# Minibinder mutations against the S4 domain of a phytoplasma tyrosine–tRNA ligase

A lone tyrosine sits among the leucines and lysines of this site on the S4 RNA-binding domain of tyrosine–tRNA ligase from Onion yellows phytoplasma. All structures and binding effects here were computed, not measured.

Target sequence: ILLVDALVQTKLATSKSEAREFIKDNTIKLFNQKIKSLDFAITKKNTLFDKYVLLKKGKKNNALIVF

Starting minibinder, 94 residues: DEEERERTVRLKGKTPELVRQFRELLRELFELDEELGRIYRRIFYLYPENGGEPIRIVVYAWRSGDRRIIRFEADDDSSDEFSEILAEALRELQ

Backbone model:
């Protein structure tokens, strides 16, 4: 799954365009690490136990995806 | 028939104790989500170690396809500490 698509699925962004804007602004973190790549793909390497992905937008919003 | 409940849950203690408490809350949330594919909302209060104002966290959960989405929305800028606690609690779920 692409980070852009994940941001929309979690409702951290309202659109793919807004998601790209948030990534460019350095407001997006994956397990508290900043992600700057617009074409970043979330893979099993980026998950905890092949199951959990923790996204953060800004300082106040966390989203957990459970596969 | 979406369920919205306001519950005050006090998560207080040193970091290891807080992680344990949050791990148990995550298990409760996963059990509820396993039973129902509905949107629900909970409110938690996280008490900082320094005795400042509690952080109000609104939790939303729903299913999207074969995935579960759980959002945690904090009221202030101390969400970095919350994010670290959440990540550690996830590591302990195993």
């Amino acid at each position: 799954i692409l980070l852009v698509d994940a941001l929309v699925q979690t409702k951290l962004a309202t659109s793919k365009s807004e998601a790209r804007e948030f990534i460019k602004d350095n407001t997006i973190k994956l397990f508290n690490q900043k992600i700057k790549s617009l074409d970043f793909a979330i893979t099993k390497k980026n998950t905890l136990f092949d199951k959990y992905v923790l996204l953060k937008k800004g300082k106040k919003n966390n989203a957990l995806i459970v596969f | 028939d979406e369920e919205e409940r306001e519950r005050t849950v006090r998560l207080k203690g040193k970091t290891p104790e807080l992680v344990r408490q949050f791990r148990e809350l995550l298990r409760e949330l996963f059990e509820l989500d396993e039973e129902l594919g509905r949107i629900y909302r909970r409110i938690f209060y996280l008490y900082p170690e320094n005795g400042g104002e509690p952080i109000r966290i609104v939790v939303y959960a729903w299913r999207s396809g074969d995935r579960r989405i759980i959002r945690f929305e904090a009221d202030d800028d101390s969400s970095d500490e919350f994010s670290e606690i959440l990540a550690e609690a996830l590591r302990e779920l195993q």

The binder's fourth strand paired with the target strand running through N62, L64 and V66, while its helices reached the tyrosine, Y52, and nearby L54. Every mutation was in the binder, and each mutant was compared with the parent sequence, the best design up to that point.

## 1. R67P and S79R

Strand residue R67 hydrogen-bonded to target Q9, and helical S79 to the backbone of target K59 and K60. Predicted binding diminished. P67 still lay against target I65 and F67, but those hydrogen bonds disappeared. Proline may have strained the strand, or arginine may have suited the lysine-rich loop poorly.

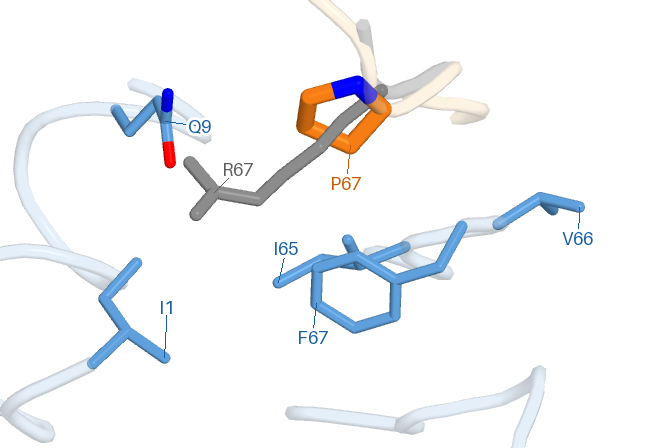
R67P near target Q9, I65 and F67, with the old side chain gray, the new one orange and target residues blue. Each close-up shows one of several predicted models, with close polar atoms joined by dashes; only those that persist from model to model count as bonds in the text.

## 2. W62S and I70F

W62, on the third strand, rested on target T10 and K11; I70 paired with target L64. The modelled interface was about as stable as before. S62 lost contact, while F70 kept the pairing and also reached target V66. Either tryptophan was dispensable or phenylalanine compensated.

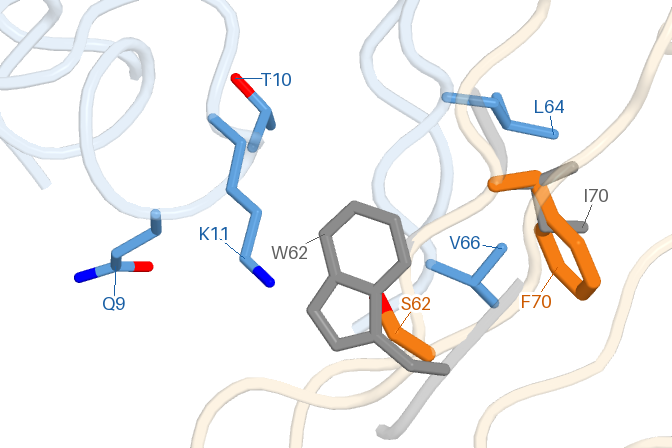
I70F and W62S with target T10, K11, L64 and V66.

## 3. F72D and R91L

F72 paired with and leaned on target N62, and helical R91 touched target L48. With these mutations, the binder was predicted to bind far worse, and no reliable complex emerged. Aspartate, charged and a poor strand former, was the likelier cause.

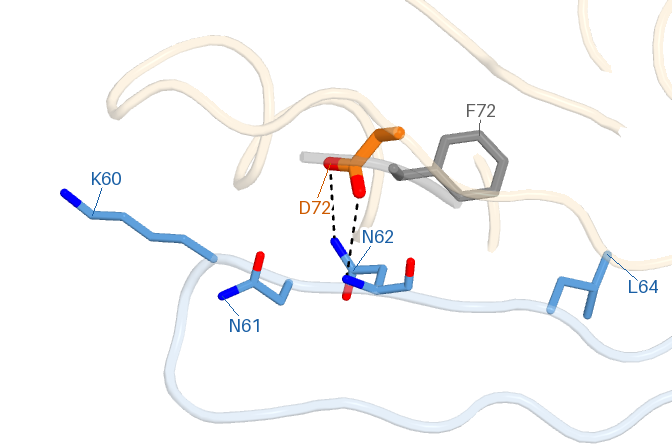
F72D beside target N62 and L64.

## 4. L25A and F30M

Both lay in the first helix, L25 without lasting target contact and F30 against target Y52, L64 and V66. Predicted binding was enhanced, and both mutations entered the parent sequence. M30 retained Y52 and V66, and binder D76 gained a salt bridge to target K60. Smaller side chains may have let the helix settle differently, though neither was tested alone.

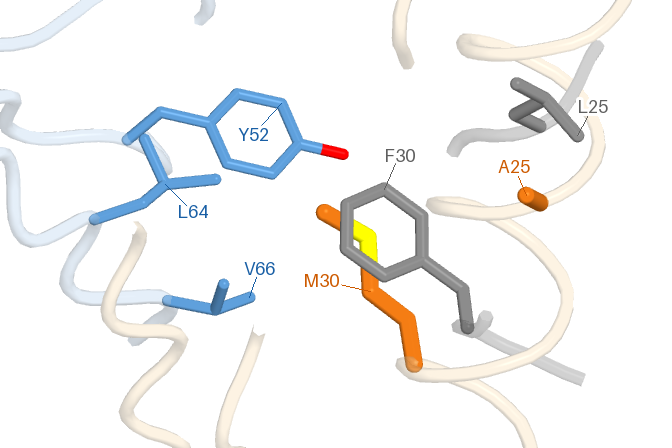
F30M and L25A with target Y52, L64 and V66.

## 5. R67Y and F72L

R67 lay on target I65 and F67, and F72 on target N62. The computed interface was roughly as stable as the parent's. Y67 added target I1, while L72 kept the strand pairing and reached target L64. Leucine seemed an adequate nonpolar substitute.

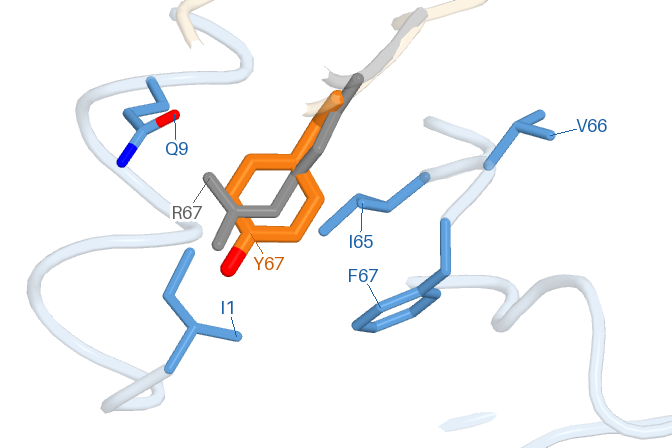
R67Y near target I1, I65 and F67.

## 6. R67M, R71M and A74R

R67 touched target I65 and F67, R71 hydrogen-bonded to the backbone of target K11, and loop residue A74 paired with target K60. The binder was expected to bind much worse. M67 gained contacts, but M71 lost the hydrogen bond and binder D76 its salt bridge. R74 lay against K60, where like charges may have repelled.

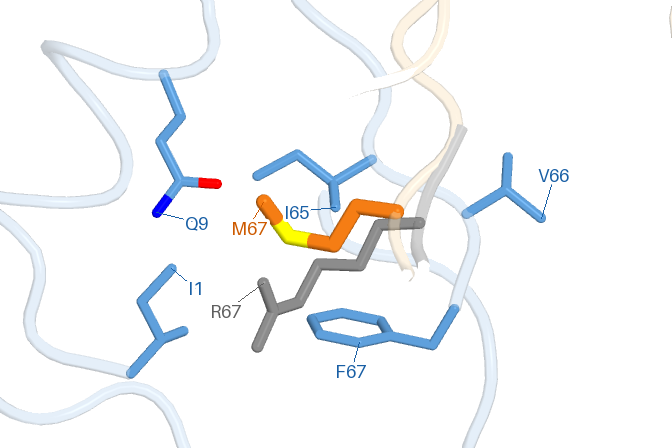
R67M near target I1, Q9, I65 and F67.

## 7. I70T, F72L and D76N

I70 and F72 paired with target L64 and N62, and D76, in the second helix, formed the salt bridge with target K60. Predicted binding fell sharply, leaving no dependable pose. Since F72L had been tolerated, suspicion fell on polar threonine facing L64 and on the lost charge.

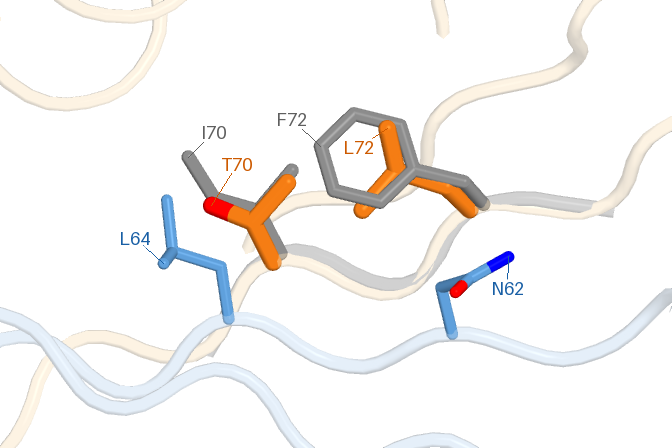
F72L and I70T opposite target N62 and L64.

## 8. R68Y, I69L and R71L

Along the strand, R68 paired with target V66, I69 touched target T10 and I65, and R71 bonded to target K11. The modelled interface stayed about as stable. Y68 kept the pairing, L69 added target Q9, and L71 touched only target L12. The arginine's hydrogen bond was apparently expendable in this combination.

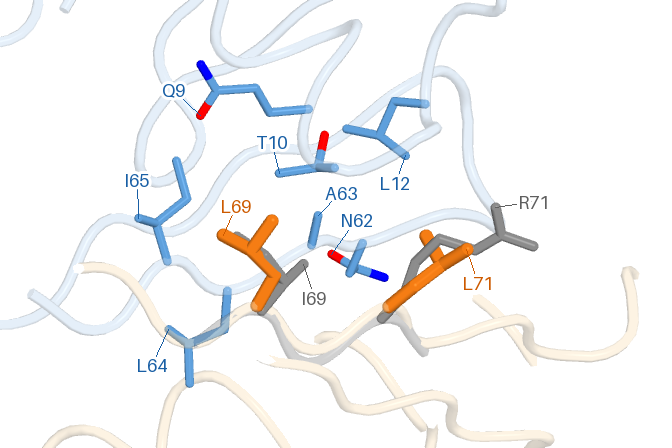
R71L and I69L near target Q9, T10, L12 and I65.

## 9. D66E and R91D

Loop residue D66 grazed target F67, and R91 now only brushed target F49. With both replaced, the binder was predicted to bind about the same. E66 made no lasting contact and D91 remained marginal, probably explaining why even a charge reversal passed.

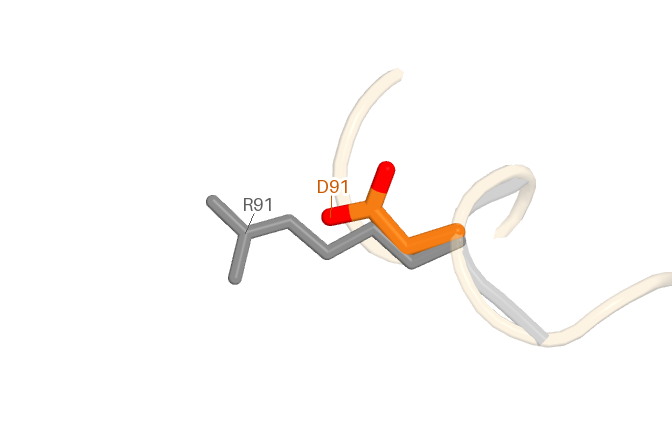
R91D, with no target residue close enough to be drawn.

## 10. R71K, D76E and F82Y

R71 bonded to target K11 and lay on target L12 and A63, D76 bridged to target K60, and helical F82 grazed target N62. Predicted binding declined. K71 kept its hydrogen bond but not its packing, and E76 lost the salt bridge. A new hydrogen bond from Y82 to N62 apparently did not compensate.

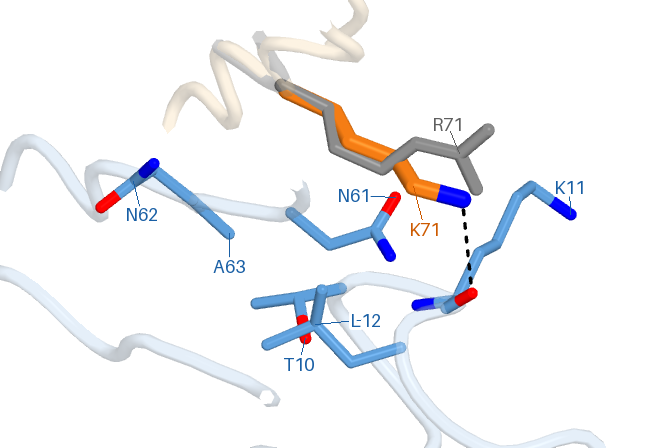
R71K near target K11, L12 and A63.

## 11. R68E and F72K

R68 and F72 made backbone hydrogen bonds with target V66 and N62. The interface was predicted to be far less stable, with no trustworthy placement. Like aspartate earlier, lysine put a charge at position 72, which probably needed a nonpolar side chain. E68 may have contributed.

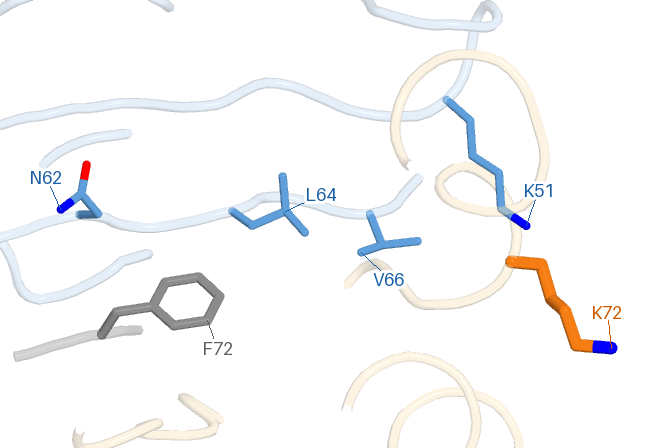
F72K laid onto the parent's pose, with target N62, L64 and V66.

## 12. I70P, R71S and D76W

I70 paired with target L64, R71 bonded to target K11, and D76 to target K60. The binder was expected to bind far worse, and its position became uncertain. Proline has no backbone NH to donate, so P70 probably broke the strand pairing, whatever the other mutations did.

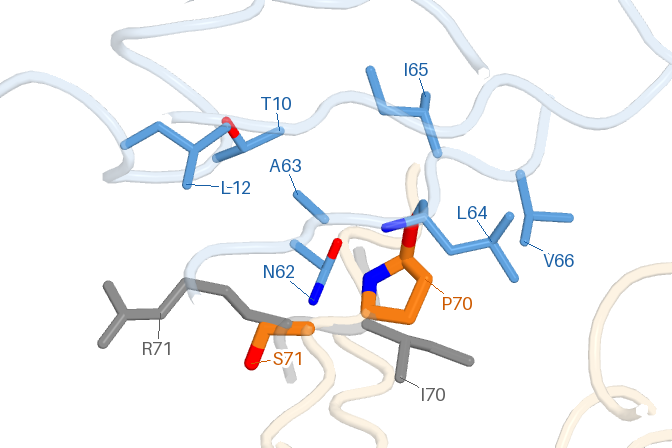
R71S and I70P near target L12, A63 and L64.

## 13. D76N and L86R

In the second helix, D76 bridged to target K60, and L86 rested on target L54 and N62. Predicted binding was greatly diminished. N76 lost the salt bridge. R86 hydrogen-bonded to N62 but left L54 and approached target K56, likely trading hydrophobic contact for repulsion.

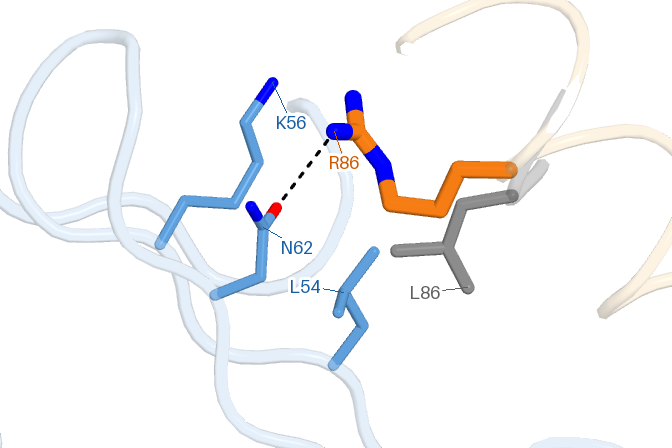
L86R near target L54, K56 and N62.

## 14. R67L, F72Y and E73D

R67 touched target I65 and F67, F72 paired with target N62, and neighboring E73 grazed target K60 and N61. The computed interface was much less stable. L67 kept its contacts and Y72 reached target L54, but binder L86 lost L54 and binder A74 lost its pairing with K60. Tyrosine's hydroxyl may have crowded this end of the interface.

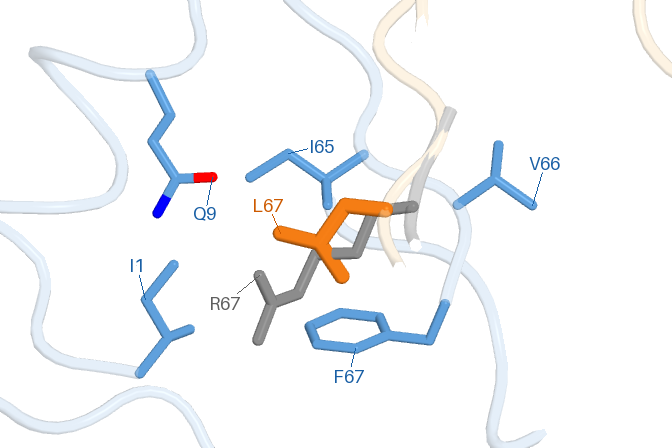
R67L beside target I65 and F67.

## 15. F72M and A74V

F72 paired with target N62, and A74 with target K60. With these mutations, the binder was predicted to bind better, and both joined the parent sequence. M72 added a hydrogen bond through its backbone to N62, and V74 packed against K60, although the salt bridge from binder D76 disappeared. Flexible methionine and strand-favoring valine may together have tightened the pairing.

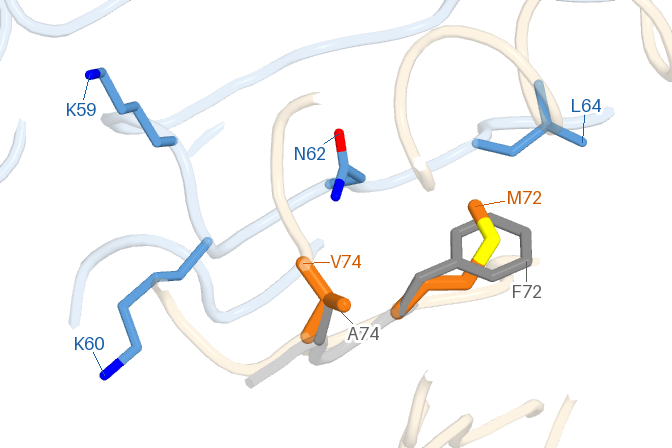
F72M and A74V with target K60, N62 and L64.

## 16. I70N, S83R and L86K

I70 lay on target L64, helical S83 grazed target K56, and L86 covered target L54. Predicted binding dropped steeply, and no convincing complex formed. Polar residues now faced both leucines, and positive charges were added near K56; either could have been responsible.

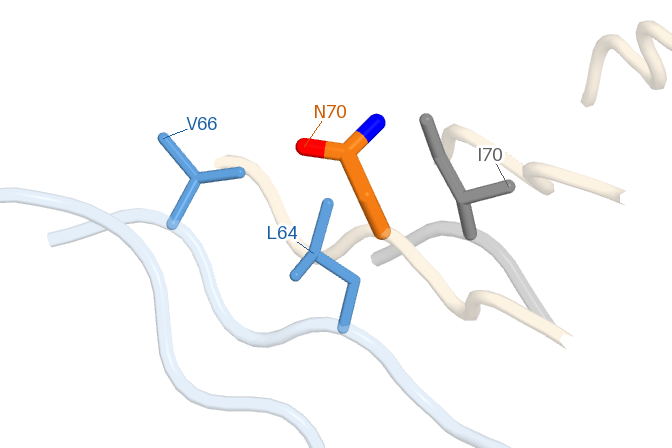
I70N opposite target L64 and V66.

## 17. M72S and E73V

M72 paired with and packed against target N62, while E73 skimmed target K60 and N61. The modelled interface was far less stable and had no reliable pose. Serine was probably too small and polar to replace methionine, though losing an acid near K60 may also have mattered.

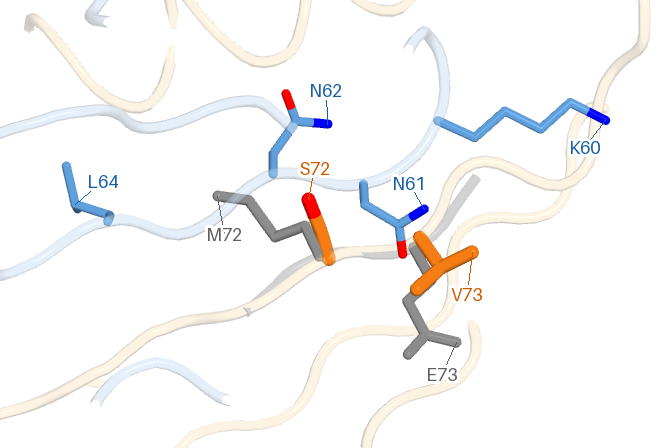
M72S and E73V near target K60, N61 and N62.

## 18. D33P, R68L and D76E

Loop residue D33 had no lasting target contact, R68 met target V66 through its backbone, and D76 touched target K60. The binder was predicted to bind better, and all three mutations were carried forward. L68 added hydrophobic packing on V66, E76 reached target K59 as well as K60, and P33 stayed clear. Leucine offered a plausible explanation, particularly as D76E had appeared in a weaker mutant, but none was isolated.

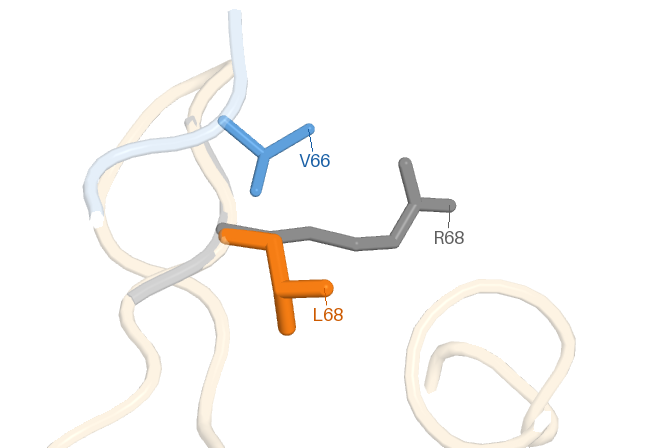
R68L beside target V66.

## 19. E3V, S64V and A87L

E3, near the N terminus, and helical A87 had no lasting target contacts; S64, on the third strand, hydrogen-bonded to target Q9. Predicted binding diminished. V3 stayed clear, V64 only grazed Q9, and L87 brushed target F31, N32 and L54. Losing the Q9 bonds may have hurt, but mutants 8 and 9 had lost that contact harmlessly, so the cause remained unclear.

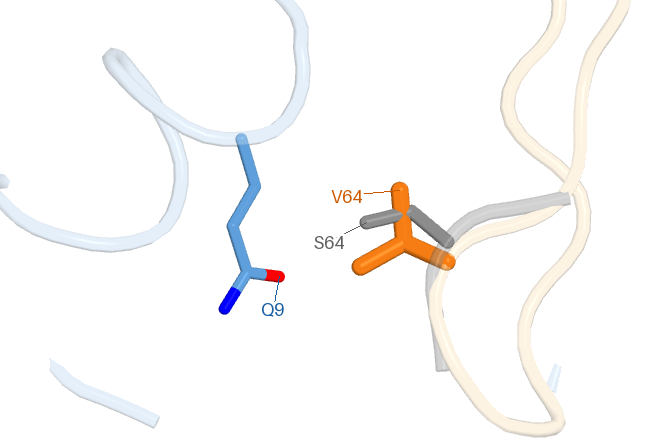
S64V beside target Q9.

## What the predictions favor

Mutant 18 was the best design, with a confidently modelled interface and far better predicted binding than the start. It carried L25A, F30M, D33P, R68L, F72M, A74V and D76E.

Final sequence: DEEERERTVRLKGKTPELVRQFREALRELMELPEELGRIYRRIFYLYPENGGEPIRIVVYAWRSGDRLIIRMEVDEDSSDEFSEILAEALRELQ

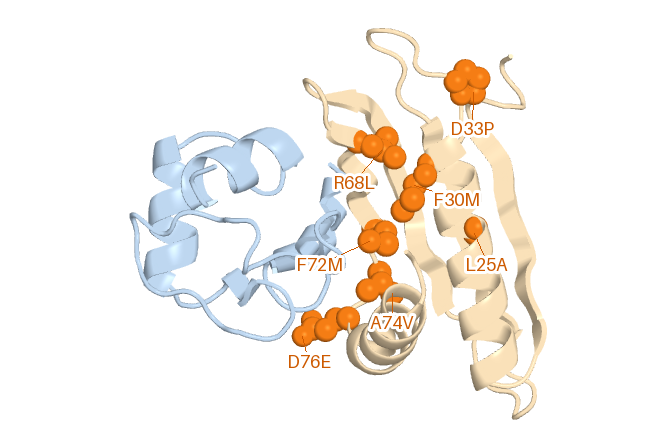
The final complex, with the target pale blue, the binder pale orange and side chains differing from the start as orange spheres.

The predictions favored an unbroken strand pairing, from binder positions 68, 70, 72 and 74 to target V66, L64, N62 and K60, dressed with nonpolar side chains. The best design used leucine, isoleucine, methionine and valine there. Position 70 also accepted phenylalanine, and position 72 phenylalanine or, in one combination, leucine. Beside the strand, binder L86 covered target L54, M30 and L93 met target Y52, and an acidic residue at 76 lay by the lysine loop. Binder positions 66 and 91 appeared permissive.

Because mutations always came in groups, the warnings are inferences. The predictions disfavored proline in the pairing strand, polar or charged residues at 70 and 72, tyrosine at 72, and added positive charge at 74, 79 or 86, near target K56, K59 and K60.